A minibinder against a Spiroplasma tRNA deaminase

Let us begin with a tryptophan. It sits on a strand of our target, the tRNA(adenine(34)) deaminase from Spiroplasma, and offers a broad aromatic face among mostly polar loops. Opposite it lies a helical minibinder of 87 residues. Every structure and binding effect we discuss is predicted by computer, and none is measured at the bench.

Here is the target: MNNKKYLKVAVSLAKKAIKNNDIPVGAVVVDQNGRIIGRGYNRKEKDQNPFHHAEVIAIQQACKQRGSWRLEECIIYSTLEPCLMCLGTILQARISWIVFGLESEKFGSIKTLEKLKINENFNHSVGYTYEPIADSKEMLQAFFGQLRTQNGMI

And here is the starting binder: SMKNEDSLAYYRQLVKQHAKKAIRIARAAGDKRAVRRVRRLARKVIRLIARLAKKGEDVSDRDVARARRETRKHKRKVKRIARRAAQ

The two are predicted to dock like this:
């Protein structure tokens, strides 16, 4: 597996959110052959839709390309730790593994996955890897820094 | 970087998922022998991957290739067992 390769693609996608004042999060879904079958970036502000997280959009595209709701043996790469909504979508799609480039203390779901013993109590389980990349942290810091300079539009 | 160790963890997860799906099918068919056989096959491959993972940072590309090959072979076996149980 080449986690940094796919996370860098997700970072490139995340940059597209900045022009819409969306938090810069990007995601890709990769199949068992290493092909990217879904791509997404955060569009919550652009579309005025709270479901339009990078992960959800990438999963929707991957399902359309596969012609199935099942994304078995797929890996999702996200620039930021998935929130609880995105974790639920990942589980429903039968995705096998999550790779994320930055922890999210307030909104991340990995602690919830462990605390609620979701992998033990549900008919599908998911693994995860934290692969820190400086690009994700730097991009978020620059985005929120820019908002503070512009009078804190968070 | 934890690239090869992460690959082993990923294949171990696939073995668990393939076994879990096959067991659910065999249970729905009432085939207790199929359930036991799938569990035994999954445990064998999981133990193999765990032995490879003990190498830590010394896990080789050859170890990853072996884990991938054994995971694919395991998937085929448990899928066949589940299909026969459901007939």
């Amino acid at each position: 597996m080449n986690n940094k390769k796919y996370l860098k693609v997700a970072v490139s996608l995340a940059k597209k959110a900045i022009k819409n004042n969306d938090i810069p999060v990007g995601a890709v879904v990769v199949d068992q052959n290493g092909r990217i079958i879904g791509r997404g970036y955060n569009r919550k502000e652009k579309d005025q839709n709270p479901f339009h997280h990078a992960e959800v959009i990438a999963i929707q595209q991957a399902c359309k390309q596969r012609g199935s709701w099942r994304l078995e043996e797929c890996i999702i790469y996200s620039t930021l730790e998935p929130c609880l909504m995105c974790l639920g979508t990942i589980l429903q799609a039968r995705i096998s593994w999550i790779v994320f480039g930055l922890e999210s203390e307030k909104f991340g779901s990995i602690k919830t996955l462990e605390k609620l013993k979701i992998n033990e109590n549900f008919n599908h389980s998911v693994g995860y890897t934290y692969e820190p990349i400086a690009d994700s942290k730097e991009m978020l810091q620059a985005f929120f820094g820019q908002l503070r300079t512009q009078n804190g539009m968070i | 970087s934890m690239k090869n160790e992460d690959s082993l963890a990923y294949y171990r997860q696939l073995v668990k998922q393939h076994a879990k799906k096959a067991i659910r099918i065999a249970r729905a068919a009432g085939d207790k022998r199929a359930v036991r056989r799938v569990r035994r096959l999954a445990r064998k491959v999981i133990r193999l991957i765990a032995r490879l993972a003990k190498k830590g940072e010394d896990v080789s590309d050859r170890d990853v290739a072996r884990a991938r090959r054994e995971t694919r072979k395991h998937k085929r076996k448990v899928k066949r067992i589940a299909r026969r149980a459901a007939q």

That tryptophan is Trp97, and the binder's first helix lays Ala9, Tyr10 and Gln13 against it. Nearby, binder lysines pair with the target's Glu72 and Glu73. Each round changes the best binder so far, which we call the reference. Changed residues always belong to the binder, and the partners they touch to the target.

Round one changes Gln17 to Asn in the first helix. The glutamine hydrogen-bonds to Ser96 and the Ser125 backbone and rests against His124. Predicted call: little effect on binding. The shorter amide loses Ser96 but adds a hydrogen bond to the Ser125 side chain, perhaps an even trade. We keep glutamine.

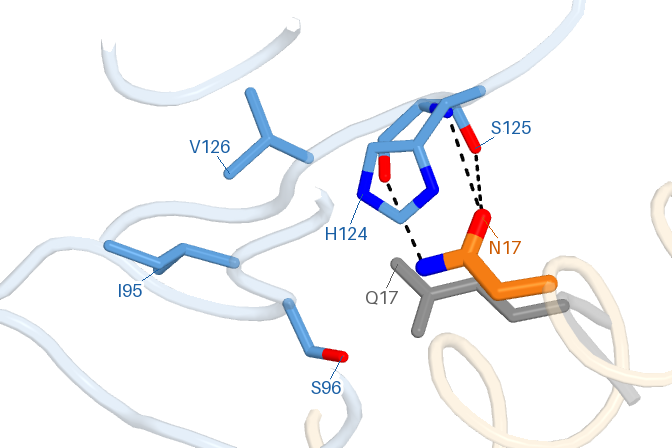
Gln17 to Asn near Ser96, His124 and Ser125, with the old side chain gray, the new one orange and target residues blue. In every panel, a dashed line is a polar contact in that particular model; the discussion ignores those that don't recur across predictions.

Round two combines Gln17 to Arg, at that same site, with Lys75 to Met in the third helix, where lysine forms a salt bridge with Glu73. Predicted affinity turns out far lower. The binder cannot be placed reliably, so we cannot tell whether the added bulk, the missing bridge or both are responsible.

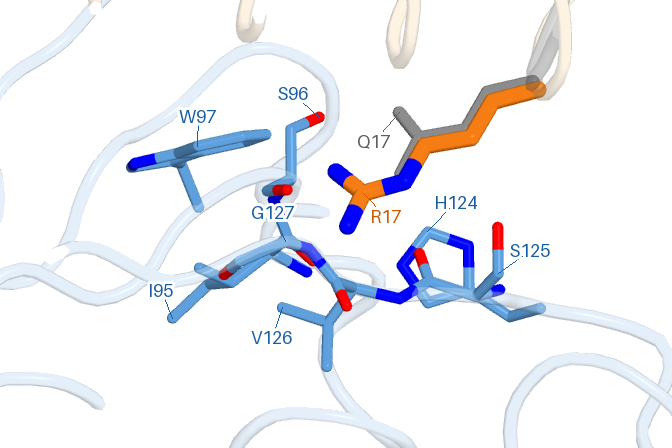
Gln17 to Arg, overlaid on the reference pose near Ser96, His124 and Ser125.

Round three changes Gln13 to His. The glutamine lies against Trp97, Val126 and Gly127 and hydrogen-bonds to Ser125. With histidine introduced, modelled affinity rises, and this becomes the reference. The ring hydrogen-bonds to the backbones of Ser96 and Ser125 while still touching Trp97 and Val126. A rigid polar ring plausibly suits a spot offering both backbone partners and nonpolar surface.

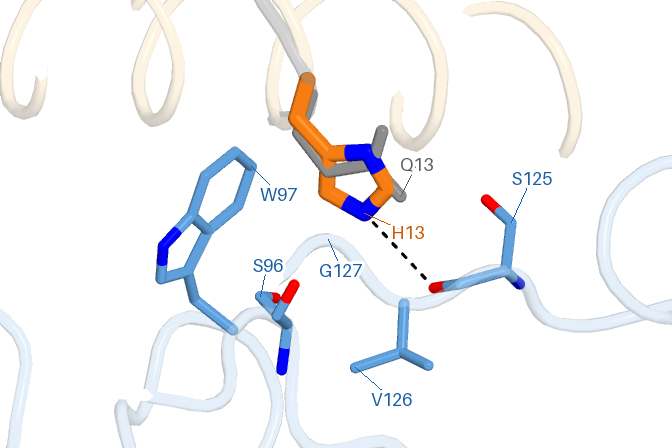
Gln13 to His among Ser96, Trp97, Ser125 and Val126.

Round four changes Arg72 to Leu in the third helix, where arginine only grazes Asn33. The computed effect is strongly unfavorable for binding, and no dependable placement emerges. So faint a contact does not explain so large a loss.

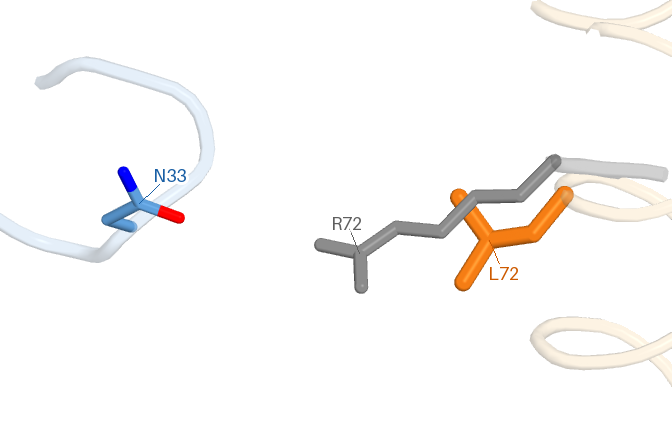
Arg72 to Leu beside Asn33.

Round five changes Arg24 to Ala, far along the first helix. The arginine leans on Asn123 and hydrogen-bonds to its backbone. Toward this target, the prediction is essentially no effect. Alanine has no lasting partner, which suggests that this edge contact is dispensable. The reference stands.

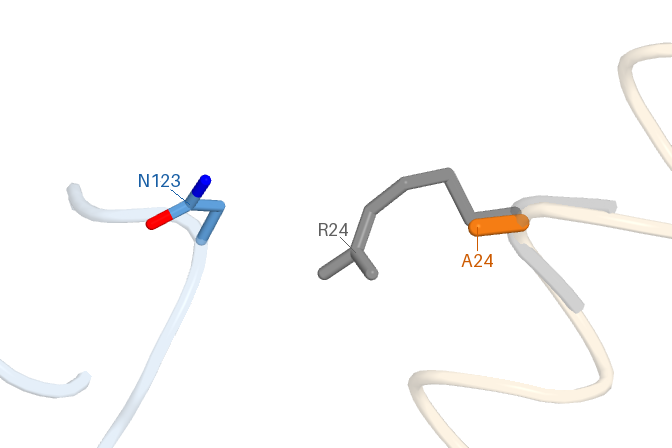
Arg24 to Ala beside Asn123.

Round six pairs Ala9 to Trp with Lys75 to His, replacing residues that touch Trp97 and Glu73 respectively. The predicted call is reduced binding. The binder sits differently, with Trp9 against Leu147 and Arg148, and His75 against Gln48. The large ring may prefer another patch, or losing the salt bridge may loosen the original placement.

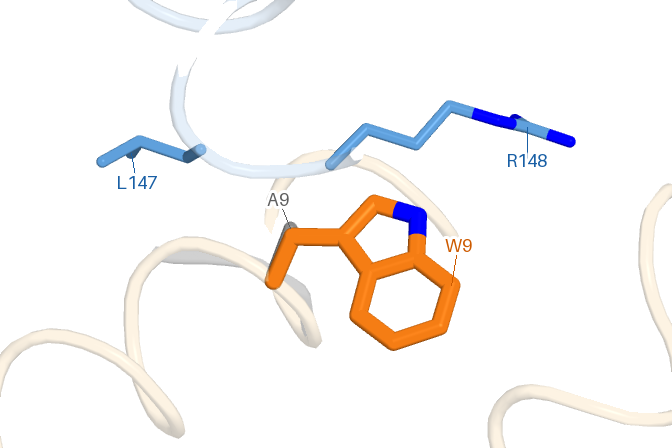
Ala9 to Trp near Leu147 and Arg148, with the reference binder overlaid on the variant's pose.

Round seven changes Ala9 to Arg alone, again opposite Trp97. Predicted affinity comes out higher, and we carry arginine forward. It keeps the Trp97 contact and hydrogen-bonds to the Tyr128 backbone, while the binder's Asp6 settles against Thr129. Arginine's long stem probably covers the ring while its tip reaches a strand that alanine cannot.

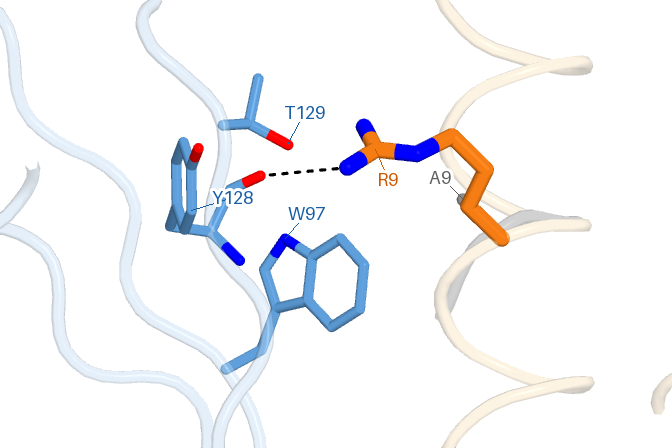
Arg replacing Ala9 beside Trp97, Tyr128 and Thr129.

Round eight makes Met2 to Lys in the first helix and Ile46 to Leu in the second. Neither original residue touches the target consistently. With both introduced, modelled affinity holds about steady, and we keep neither. Lys2 forms a salt bridge with Glu131, Leu46 stays out of contact, and Asp6 loses its packing against Thr129. A bridge at a helix end may simply be worth little.

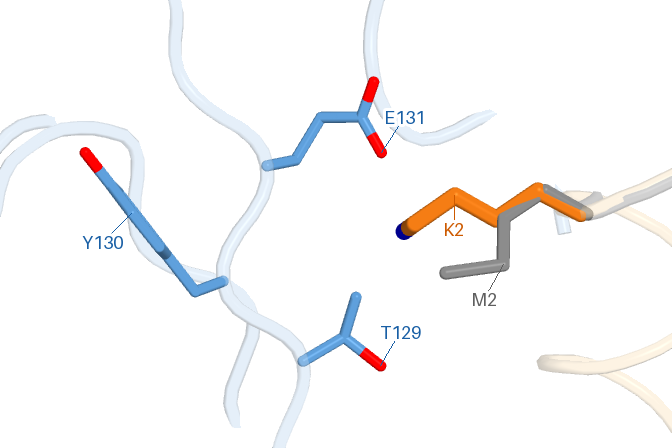
Met2 to Lys near Thr129, Tyr130 and Glu131.

Round nine changes Arg24 to Lys. In the current reference, this arginine just brushes Asn123. The computed effect is roughly neutral, so arginine stays. Lysine finds no stable contact, which agrees with the alanine result: this position seems to contribute little.

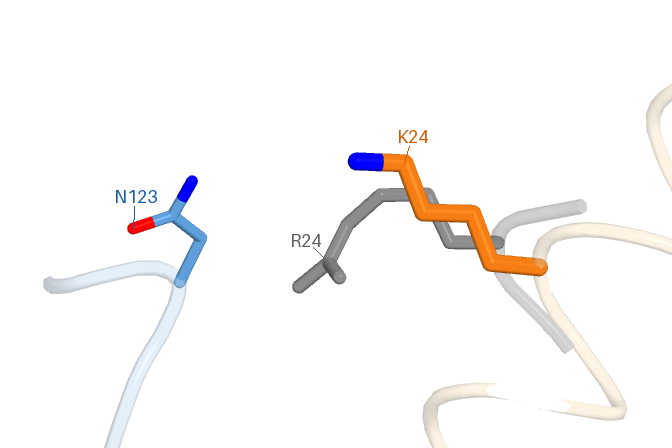
Arg24 to Lys beside Asn123.

Round ten takes Met2 to Lys by itself, replacing a methionine with no regular partner. The prediction shows no real effect, and the reference stays. This time the lysine makes no persistent contact either, so its earlier bridge to Glu131 looks incidental.

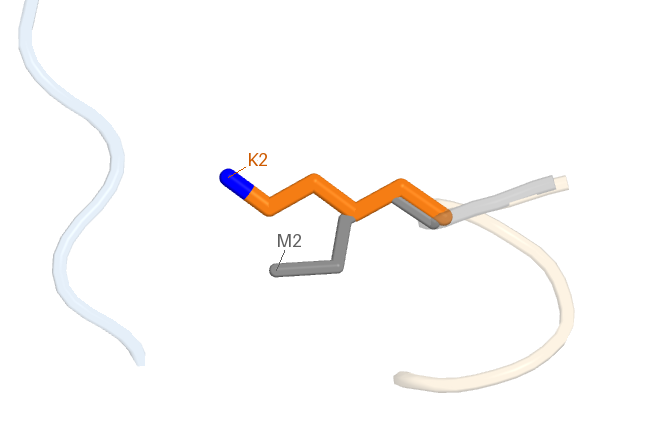
Met2 to Lys, with no target residue near enough to draw.

Round eleven combines Lys3 to Asp with His18 to Phe, both in the first helix. The lysine touches Met1, and the histidine hydrogen-bonds to Glu73. Predicted call: enhanced binding, and both enter the reference. Asp3 nestles against Met1 and Asn2 and hydrogen-bonds to the Asn3 backbone, despite the nearby negative charge of Glu131. Phe18 lies against Glu73. A better hold on the target's amino terminus may help, as may the larger ring, but we cannot divide the credit.

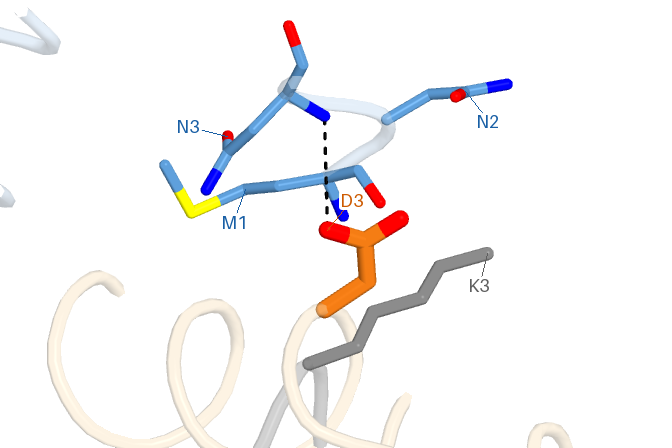
Lys3 to Asp beside Met1, Asn2 and Asn3.

Round twelve changes Tyr10 to Trp. The tyrosine sits among Met1, Ile75 and Trp97 and hydrogen-bonds to the Glu73 backbone. Predicted affinity turns out lower. Tryptophan keeps those nonpolar neighbors but bonds to Ser96 instead, suggesting that tyrosine's shape and hydroxyl matter more here than extra aromatic surface.

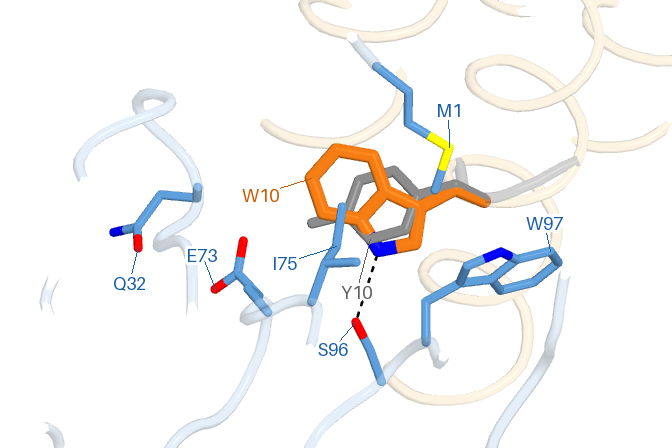
Tyr10 to Trp among Met1, Glu73, Ile75, Ser96 and Trp97.

Round thirteen makes Asp3 to Arg and Arg9 to Phe. The aspartate holds the target's amino terminus, while the arginine engages Trp97, Tyr128 and Thr129. With these introduced, modelled affinity falls sharply. The binder shifts, putting Phe9 against Leu147 and Arg148, and Arg3 near the like charge of Arg148. This echoes round six, though both aromatic residues at position 9 come with another change, so neither can be blamed alone.

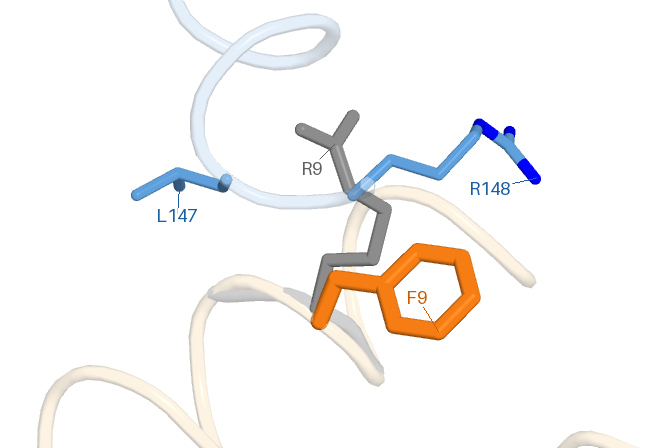
Arg9 to Phe near Leu147 and Arg148, with the reference binder overlaid on the variant's pose.

Round fourteen changes Arg68 to Lys in the third helix. The arginine hydrogen-bonds to Asn33 and the Gln32 backbone. The computed effect is about neutral, and we retain arginine. Lysine hardly reaches Gln32, so those peripheral bonds probably add little.

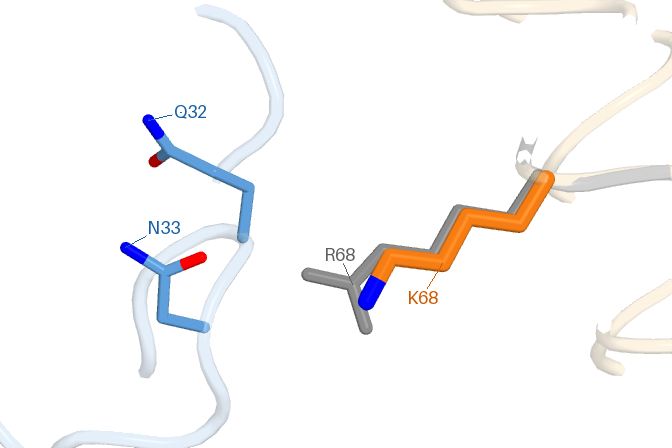
Arg68 to Lys beside Gln32 and Asn33.

Round fifteen changes Lys20 to Arg in the first helix, where lysine hydrogen-bonds to the backbones of Asn119 and Phe122. No appreciable effect on binding is predicted, and lysine stays. Arginine bonds to Ser125 instead, apparently exchanging one polar attachment for another of similar value.

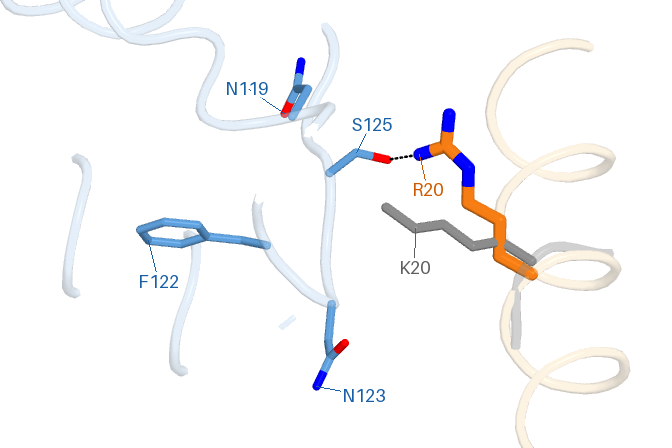
Lys20 to Arg near Asn119, Phe122, Asn123 and Ser125.

Round sixteen pairs Ser7 to Asp with Tyr10 to Glu. The serine hydrogen-bonds to the Met1 backbone, and the tyrosine meets Met1, Ile75 and Trp97. The predicted call is greatly reduced binding, with no trustworthy arrangement of the complex. Putting a charge in place of a ring among nonpolar neighbors is a likely cost, although Asp7 may contribute too.

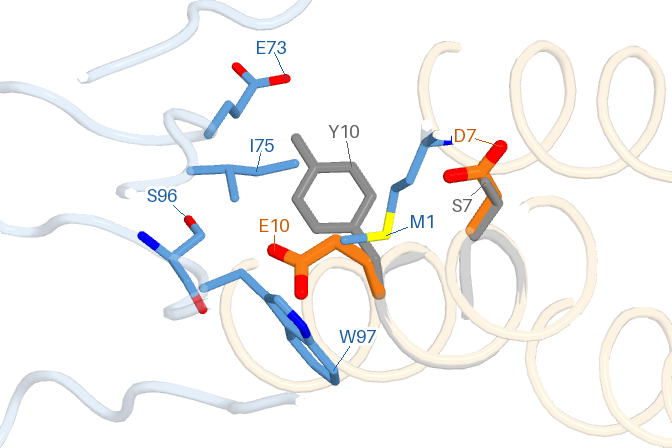
Tyr10 to Glu and Ser7 to Asp, overlaid on the reference pose near Met1, Ile75 and Trp97.

Round seventeen revisits Gln17 to Asn. The glutamine now rests on His124 and hydrogen-bonds to it and to the Ser125 backbone. This time predicted affinity turns out lower. Asparagine keeps those contacts, but His13 trades its bond to the Ser96 backbone for other contacts, Asp3 leaves Met1, and Asp6 loses a bond to Asn3. Perhaps the shorter side chain nudges the helix, disturbing contacts that the starting design does not have.

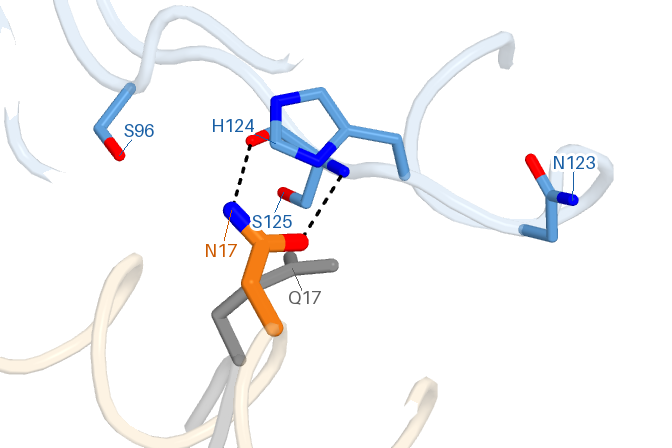
Gln17 to Asn near Ser96, Asn123, His124 and Ser125.

The best design overall is therefore the reference from round eleven, carrying Lys3 to Asp, Ala9 to Arg, Gln13 to His and His18 to Phe. Its predicted binding ranks far above that of the starting design, and its interface is modelled with confidence.

Here is its sequence: SMDNEDSLRYYRHLVKQFAKKAIRIARAAGDKRAVRRVRRLARKVIRLIARLAKKGEDVSDRDVARARRETRKHKRKVKRIARRAAQ

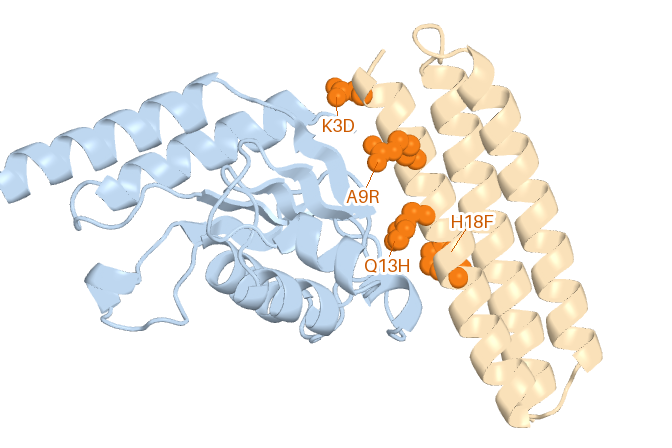
The whole final complex, with the target pale blue, the binder pale orange and side chains that differ from the start as orange spheres.

So what does this target want? The predictions favor a helix that covers Trp97 with side chains that also hydrogen-bond to the target's backbone: a long arginine at binder position 9, tyrosine at 10 and a compact histidine at 13. In that setting they prefer glutamine to asparagine at 17, and they favor Asp3 and Phe18, tested only as a pair. Positions 2, 20, 24, 46 and 68 tolerate the changes tried.

The predictions argue against tryptophan at position 10 and leucine at 72. On the less certain evidence of paired changes, they also favor keeping the salt bridge from Lys75 to the target's Glu73, and avoiding aromatic rings at 9, arginine at 3 or 17, and acidic side chains at 7 and 10.